# Side-chain substitutions in a minibinder against Arthrobacter ThiS

The starting design was a 67-residue helical minibinder that lay with its second and third helices against the thiamine biosynthesis protein ThiS from Arthrobacter. All structures and binding effects described here were computed, and none was measured in the laboratory.

Target sequence: MLLPDVLAPAAGGTRELSVPGTAGLTVGSLLDGLGEKFPVLERRIRDETGTVRRFVNIYVDGEDIRGLDRQHSAVGPGSEVMILQSIAGG

Starting binder sequence: SSREYFRELIEKGRDAIKNRESPDTLLNLAIQLFAFIKFSGDEEEKEEAEKALEEIVKLIEEKEKQQ

A model of the two together, with the target as the first chain:
């Protein structure tokens, strides 16, 4: 198991250790799994084509995934995934 | 720490359910719970998170049907 990262919002996780069994989870695969079990939740985040809605912002450890690898952005143990809906550009 | 994060997440989820917070707030907590479940190695924490997640989802569905 990777070390939990209590510094995710401010410092980012700089010392992640891969844990077998997390199988390369990404934002996209996380949302895929979520949508299989709870379609209503996925629909609030992605449209029917699988694209994240324009006014939805997704952050991994405080970093906007648009500045990372978008839905291919890695999600590891201890990663904080935050989803915010923006009205005025947040 | 993972345990501190988990406890805060669970308490936030329970408070959001109790206060019947917006679907957007509930969604954010549900995603975090789901991600936690994927990575947790503690079966008791996973079970508790799953219960909270299911309750949050039910509330989201209820609010969307009533709205």
């Amino acid at each position: 198991m990777l070390l939990p990262d209590v510094l995710a919002p401010a410092a980012g996780g700089t010392r992640e250790l891969s844990v077998p069994g997390t199988a390369g989870l990404t934002v996209g695969s996380l949302l895929d799994g979520l949508g299989e079990k709870f379609p209503v939740l996925e629909r609030r985040i992605r449209d029917e084509t699988g694209t994240v809605r324009r006014f939805v912002n997704i952050y991994v450890d405080g970093e906007d995934i648009r500045g990372l690898d978008r839905q291919h952005s890695a999600v590891g143990p201890g990663s904080e995934v935050m989803i915010l809906q923006s009205i005025a550009g947040g | 720490s993972s345990r501190e994060y988990f406890r805060e997440l669970i308490e936030k989820g329970r408070d959001a359910i109790k206060n019947r917070e917006s679907p957007d707030t509930l969604l954010n907590l549900a995603i975090q719970l789901f991600a936690f479940i994927k990575f947790s190695g503690d079966e008791e924490e996973k079970e508790e998170a799953e219960k909270a997640l299911e309750e949050i989802v039910k509330l989201i569905e209820e609010k969307e049907k009533q709205q």

Helix 2 supplied most of the interface. Its Leu27, Ile31, Phe34 and Ala35 covered a hydrophobic target surface that included Leu30, Leu34, Leu41, Ile45, Val81 and Ile83. Near one end of the helix, binder Asp24 paired with target Arg44 and binder Asn28 hydrogen-bonded to the backbone of target Ile83. At the other, binder Lys38 and Phe39 met the target's loops. From helix 3, Leu53 and Val57 rested on target Phe38, and Glu64 formed a salt bridge with target Arg44.

Each candidate was built on, and compared with, the best design up to that point, called the reference.

## The hydrophobic face of helices 2 and 3

The first candidate carried methionine in place of Leu27, glycine in place of Gln32 and leucine in place of Phe39, and in the predictions it looked like a large step backward. No reliable bound arrangement emerged, so its contacts could not be read. Leu27 had rested on target Leu41, Arg44 and Ile45, and Phe39 on the loops around target Leu25 and Pro77, whereas Gln32 had only grazed the target. Altered packing or a helix loosened by glycine could have contributed, but no single substitution could be blamed.

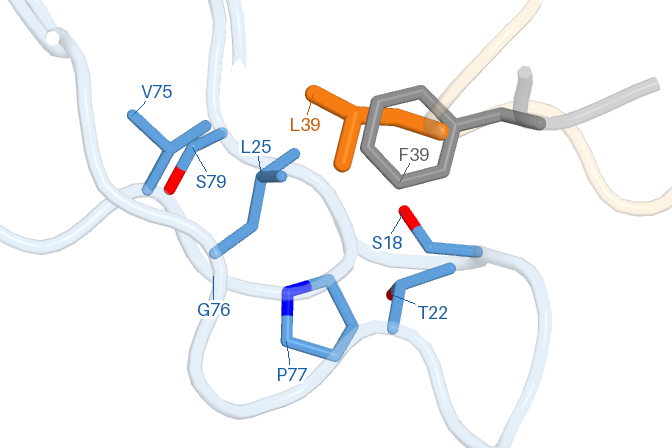
Leucine in place of binder Phe39 near target Leu25, Val75 and Pro77, with the old side chain gray, the new one orange and target residues blue. Each close-up shows one of several predicted models, with close polar atoms joined by dashes; the text counts only contacts that most of the models share.

For isoleucine in place of Val57, the predicted verdict was weaker binding. Both side chains lay against target Phe38 and Leu41, and binder Phe34 gained contact with Phe38. The contacts did not explain the loss, although the site may have had little room for another carbon. The starting design remained the reference.

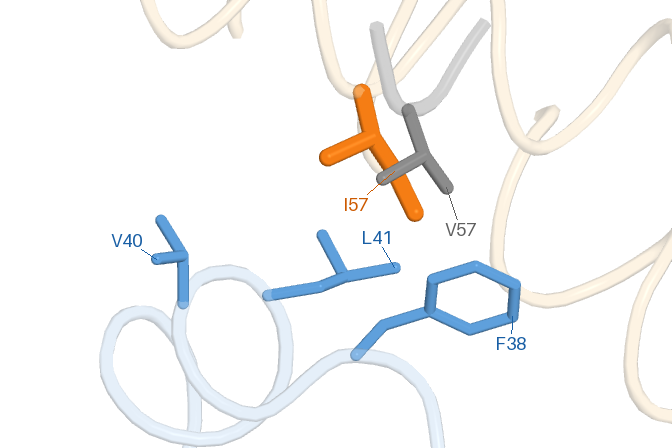
Isoleucine in place of binder Val57, with target Phe38, Val40 and Leu41.

## Helix 2 along the target strand

With asparagine in place of Gln32, the models suggested that the binder might well hold the target more avidly. Glutamine had only brushed target Val81 and Met82, whereas asparagine packed against Val81 and hydrogen-bonded to its backbone. Being one methylene shorter, it probably placed its amide at a better distance from the strand, with less flexibility to lose. This candidate became the reference.

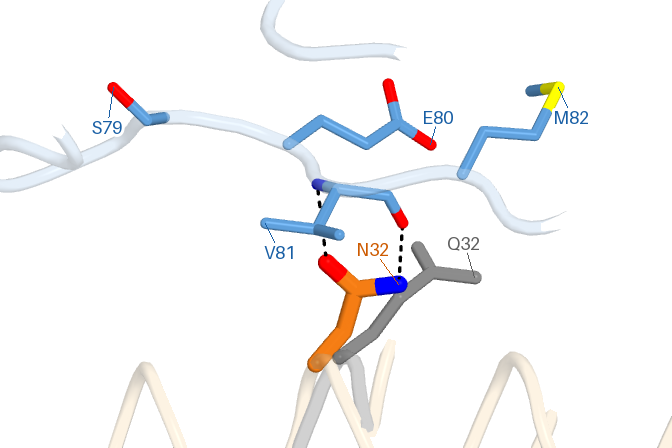
Asparagine in place of binder Gln32, with target Glu80, Val81 and Met82.

Tyrosine in place of Asp24 left the modelled stability of the complex about the same. The salt bridge to target Arg44 gave way to hydrogen bonds with the backbone of target Ile83 and Leu84 and to packing along Ile83, Leu84 and Gln85. The gains may simply have offset the loss, and the substitution was not kept.

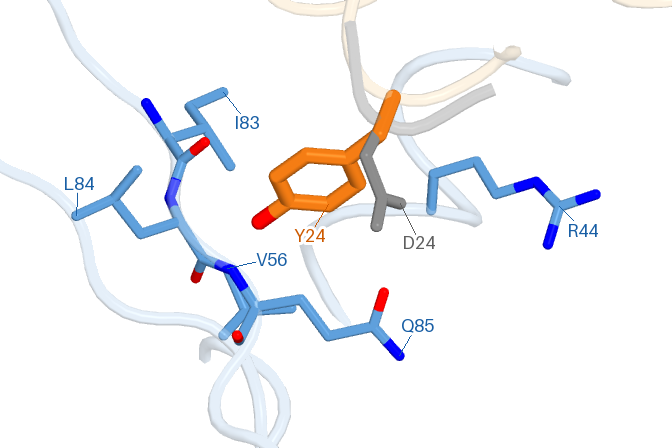
Tyrosine in place of binder Asp24, with target Arg44, Ile83, Leu84 and Gln85.

The candidate with glutamate in place of Asp24 was expected to bind about as tightly as the reference. Despite keeping the negative charge, it lost the salt bridge to target Arg44 and hydrogen-bonded to the backbone of target Gln85 instead. Together with the tyrosine result, this suggested that the salt bridge was replaceable. Asp24 was retained.

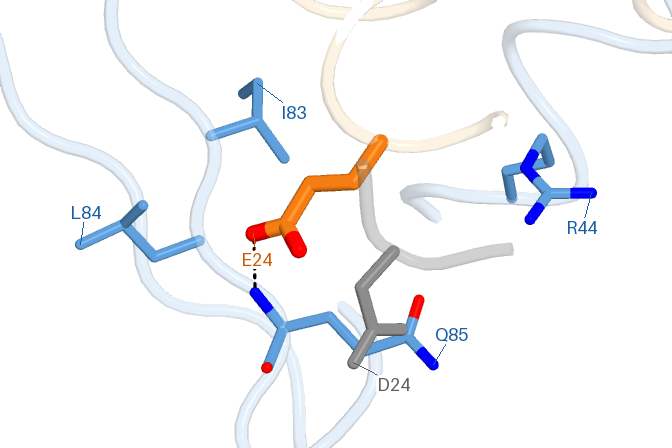
Glutamate in place of binder Asp24, with target Arg44 and Gln85.

Threonine in place of Asn28 appeared to impair predicted binding. It kept a hydrogen bond to the backbone of target Ile83, but its packing moved from Ile83 to Met82. The hydrogen bond alone was apparently not enough, and threonine's branched shape may have fitted the strand less well. The reference stood.

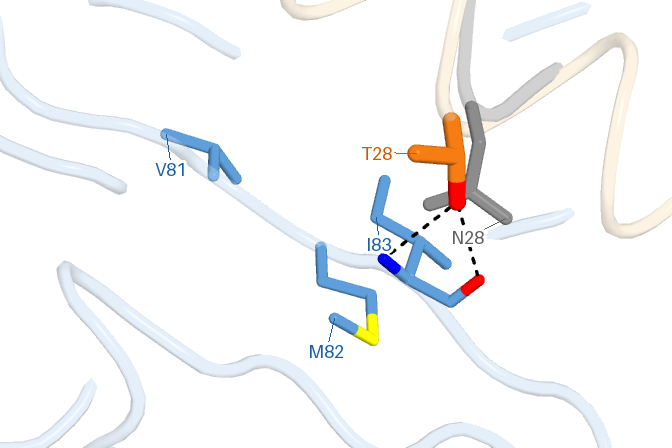
Threonine in place of binder Asn28, with target Val81, Met82 and Ile83.

The next candidate combined phenylalanine in place of Asn32, methionine in place of Ala35 and tryptophan in place of Lys38, and its computed binding looked like a step backward. Phe32 found no stable partner, forfeiting the hydrogen bond to target Val81. Met35 reached beyond target Leu30 to Ser79 and Val81, while Trp38 stayed on target Leu25. The binder also shifted, bringing Asp24 to the backbone of target Gln85 and Asn28 against target Met82. The lost hydrogen bond and the added bulk were both plausible causes, and all three substitutions were discarded.

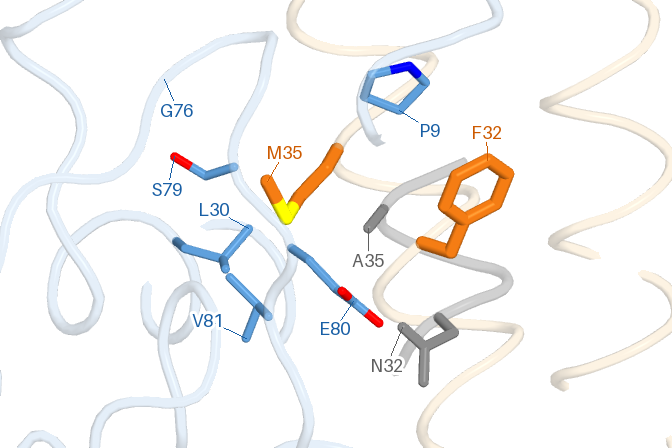
Methionine in place of binder Ala35 and phenylalanine in place of Asn32, with target Leu30, Ser79 and Val81.

For glutamate in place of Asn28, the computed verdict was poorer binding. Both the hydrogen bond and the packing with target Ile83 disappeared, leaving contact with Met82. Glutamate is longer than asparagine and its carboxylate cannot donate a hydrogen bond, either of which could have spoiled the fit. Asn28 stayed.

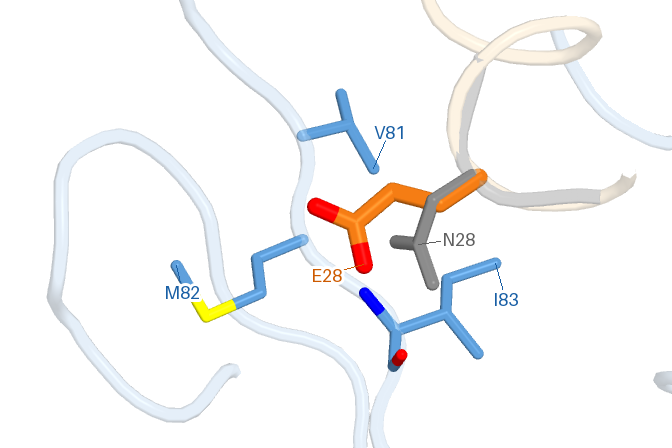
Glutamate in place of binder Asn28, with target Val81, Met82 and Ile83.

## The central groove and its borders

With isoleucine in place of Phe34, the binder was predicted to hold the target less avidly. The aromatic ring had spread over Leu30, Gly33 and Leu34 of a target helix, and isoleucine no longer reached Gly33. In helix 3, binder Ile60 gained contact with target Leu41 while binder Glu61 left target Val40. Glycine leaves a shallow spot on a helix surface, which a flat ring probably covered better. Phe34 was retained.

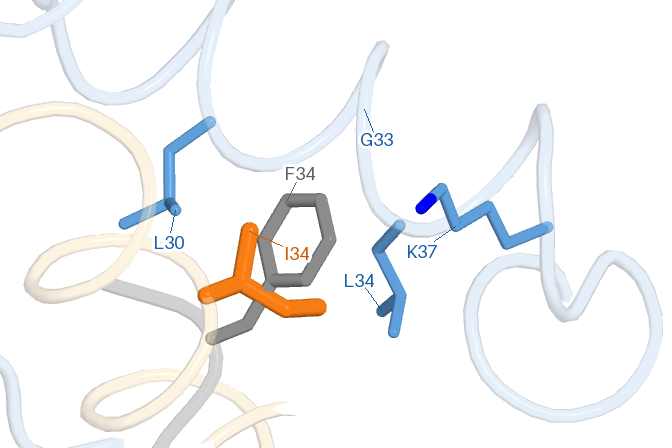
Isoleucine in place of binder Phe34, with target Leu30, Gly33 and Leu34.

Glycine in place of Asn28, alanine in place of Leu53 and aspartate in place of Glu64 together destabilized the modelled complex severely. Gly28 made only glancing contact with the target strand, and Ala53 fell short of target Phe38, although Asp64 preserved the salt bridge to target Arg44. Removing side chains from separate parts of the interface probably accounted for the loss, but the individual shares were unknown. None was carried forward.

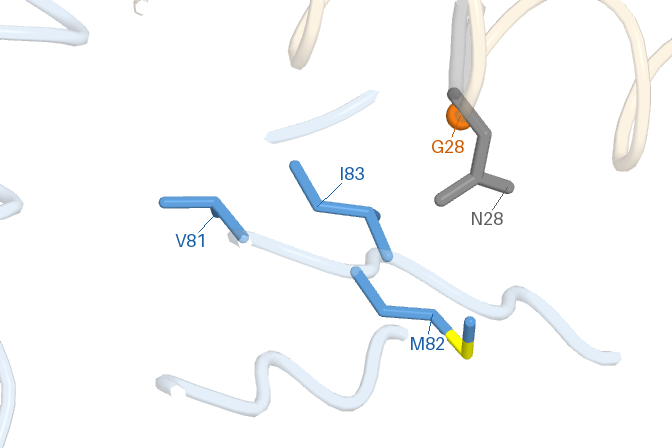
Glycine in place of binder Asn28, with target Val81, Met82 and Ile83.

The candidate with arginine in place of Asn28 was expected to bind more weakly than the reference, and was set aside. Like glutamate, arginine touched target Met82 and lost both interactions with Ile83. Since opposite charges and neutral threonine had all fared worse, the position seemed to depend on asparagine's compact fit against Ile83 more than on charge.

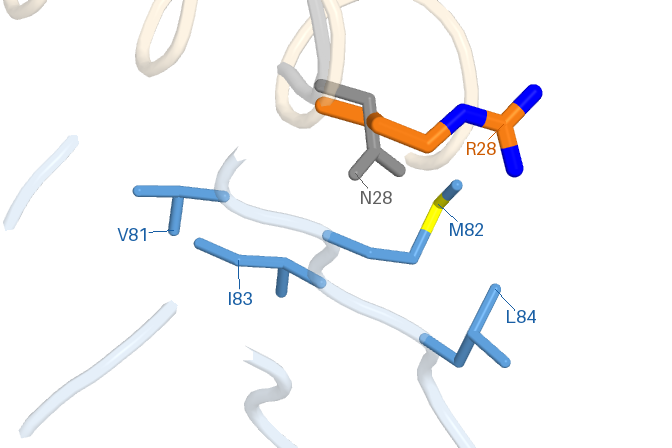
Arginine in place of binder Asn28, with target Val81, Met82 and Ile83.

Phenylalanine in place of Leu27 appeared to weaken modelled binding. In the reference, leucine lay among target Leu41, Ile45 and Ile83. The ring kept the first two but exchanged Ile83 for Arg44, suggesting a poorer fit in this aliphatic pocket. New contacts from binder Phe34 to target Phe38 and from binder Ile60 to target Leu41 evidently did not compensate, and Leu27 stayed.

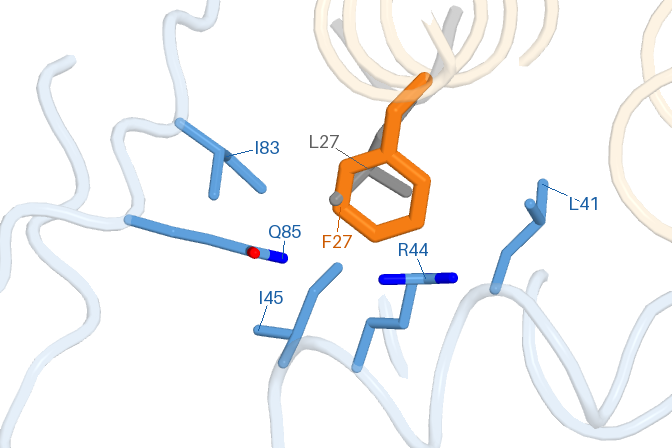
Phenylalanine in place of binder Leu27, with target Leu41, Arg44, Ile45 and Ile83.

The candidate with tryptophan in place of Val57 looked like a setback for predicted binding. The indole kept target Phe38 and Leu41 and added Val40, so lost contacts were not the explanation. Both larger residues tried here had fared worse, which was consistent with a tight space suited to valine. The reference was unchanged.

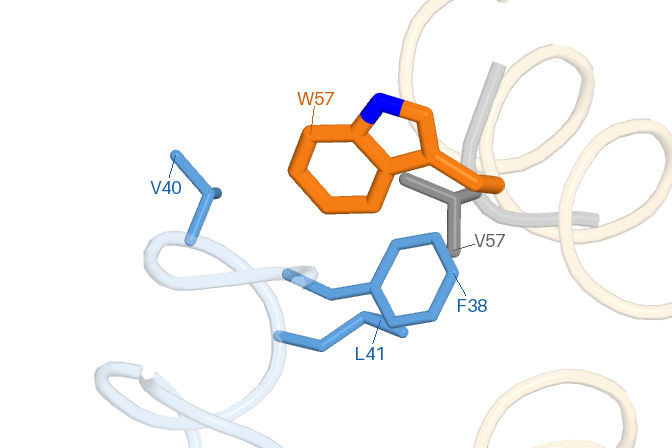
Tryptophan in place of binder Val57, with target Phe38, Val40 and Leu41.

For isoleucine in place of Leu53, the predicted verdict was improved binding. Either isomer rested on target Phe38, and binder Phe34 now reached that ring too. The different branching may have allowed snugger packing, but the same Phe34 contact had appeared in poorer candidates and could not by itself explain the gain. This candidate became the reference.

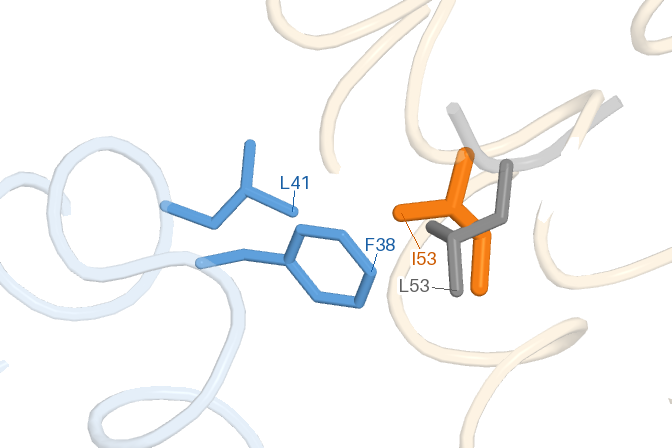
Isoleucine in place of binder Leu53, with target Phe38 and Leu41.

## The ends of helix 2

With glutamate in place of Arg7, isoleucine in place of Pro23 and valine in place of Thr25, the models suggested that the binder might well bind more avidly. Proline had scarcely reached target Arg44, whereas Ile23 packed against it, plausibly using the nonpolar part of the arginine side chain. Binder Glu54 also gained contact with target Phe38. Position 7, in helix 1, and position 25 had no persistent target contact before or after, but could have acted through the binder's fold or charge. Credit could not be divided, and all three substitutions entered the reference.

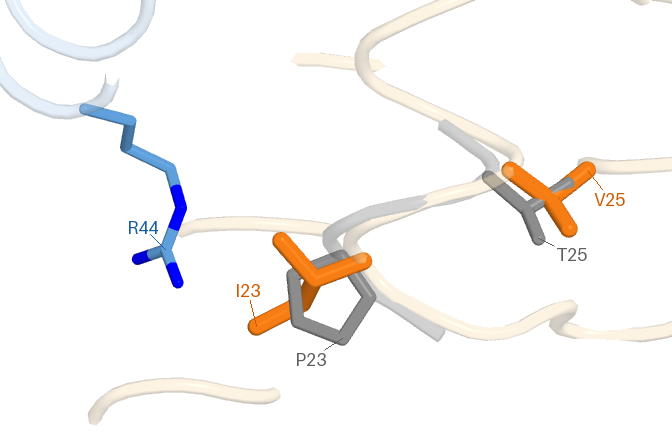
Isoleucine in place of binder Pro23 and valine in place of Thr25, with target Arg44.

Glutamine in place of Phe39 left the computed stability of the complex essentially unchanged. Phenylalanine had packed on target Leu25, Val75, Gly76 and Pro77. Glutamine kept Leu25 and hydrogen-bonded to the backbone of Val75 and Gly76, apparently trading nonpolar contact for polar contact of similar worth. Phe39 was retained.

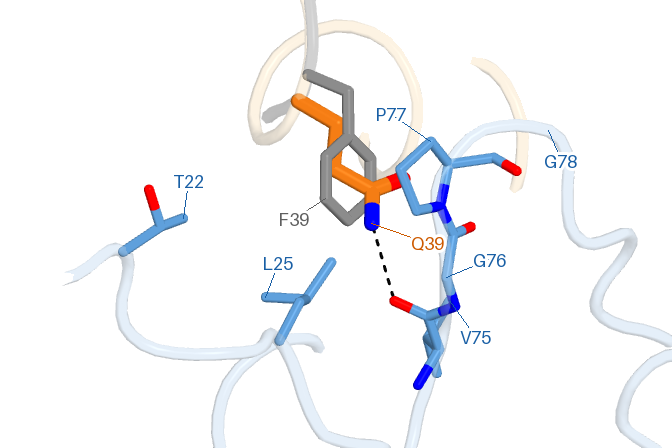
Glutamine in place of binder Phe39, with target Leu25, Val75, Gly76 and Pro77.

## The assembled interface

The best design overall carried glutamate in place of Arg7, isoleucine in place of Pro23, valine in place of Thr25, asparagine in place of Gln32 and isoleucine in place of Leu53. It was predicted to bind far better than the starting design, and its interface was modelled with confidence.

Final binder sequence: SSREYFEELIEKGRDAIKNRESIDVLLNLAINLFAFIKFSGDEEEKEEAEKAIEEIVKLIEEKEKQQ

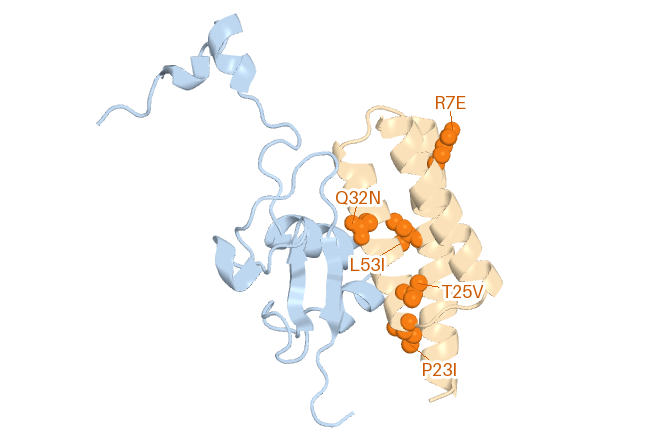
The final complex, with the target pale blue, the binder pale orange and side chains that differ from the starting design shown as orange spheres.

## What ThiS asks of a binder

The predictions favored a closely fitted hydrophobic center. On the binder, this meant leucine at 27 against target Leu41, Ile45 and Ile83, an aromatic ring at 34 over target Gly33, and isoleucine at 53 with valine at 57 around target Phe38. Binder Ile31 also lay in this center but was never varied. Along the target strand, the predictions favored short amides, with binder Asn28 and Asn32 hydrogen-bonding to the backbone of Ile83 and Val81, respectively.

The margins appeared more tolerant. Binder position 24 accepted aspartate, glutamate or tyrosine, and position 39 accepted phenylalanine or glutamine. Isoleucine at 23 was favored only as part of a combination. Binder Glu50 and Glu64 formed salt bridges with target Lys37 and Arg44 in the final model, though their worth was not tested in isolation.

The predictions disfavored replacing Asn28, enlarging Leu27 or Val57, and exchanging the ring at 34 for a smaller branched side chain. Additional contacts did not reliably improve predicted binding, which seemed to depend more on matching each side chain's length and shape to its site.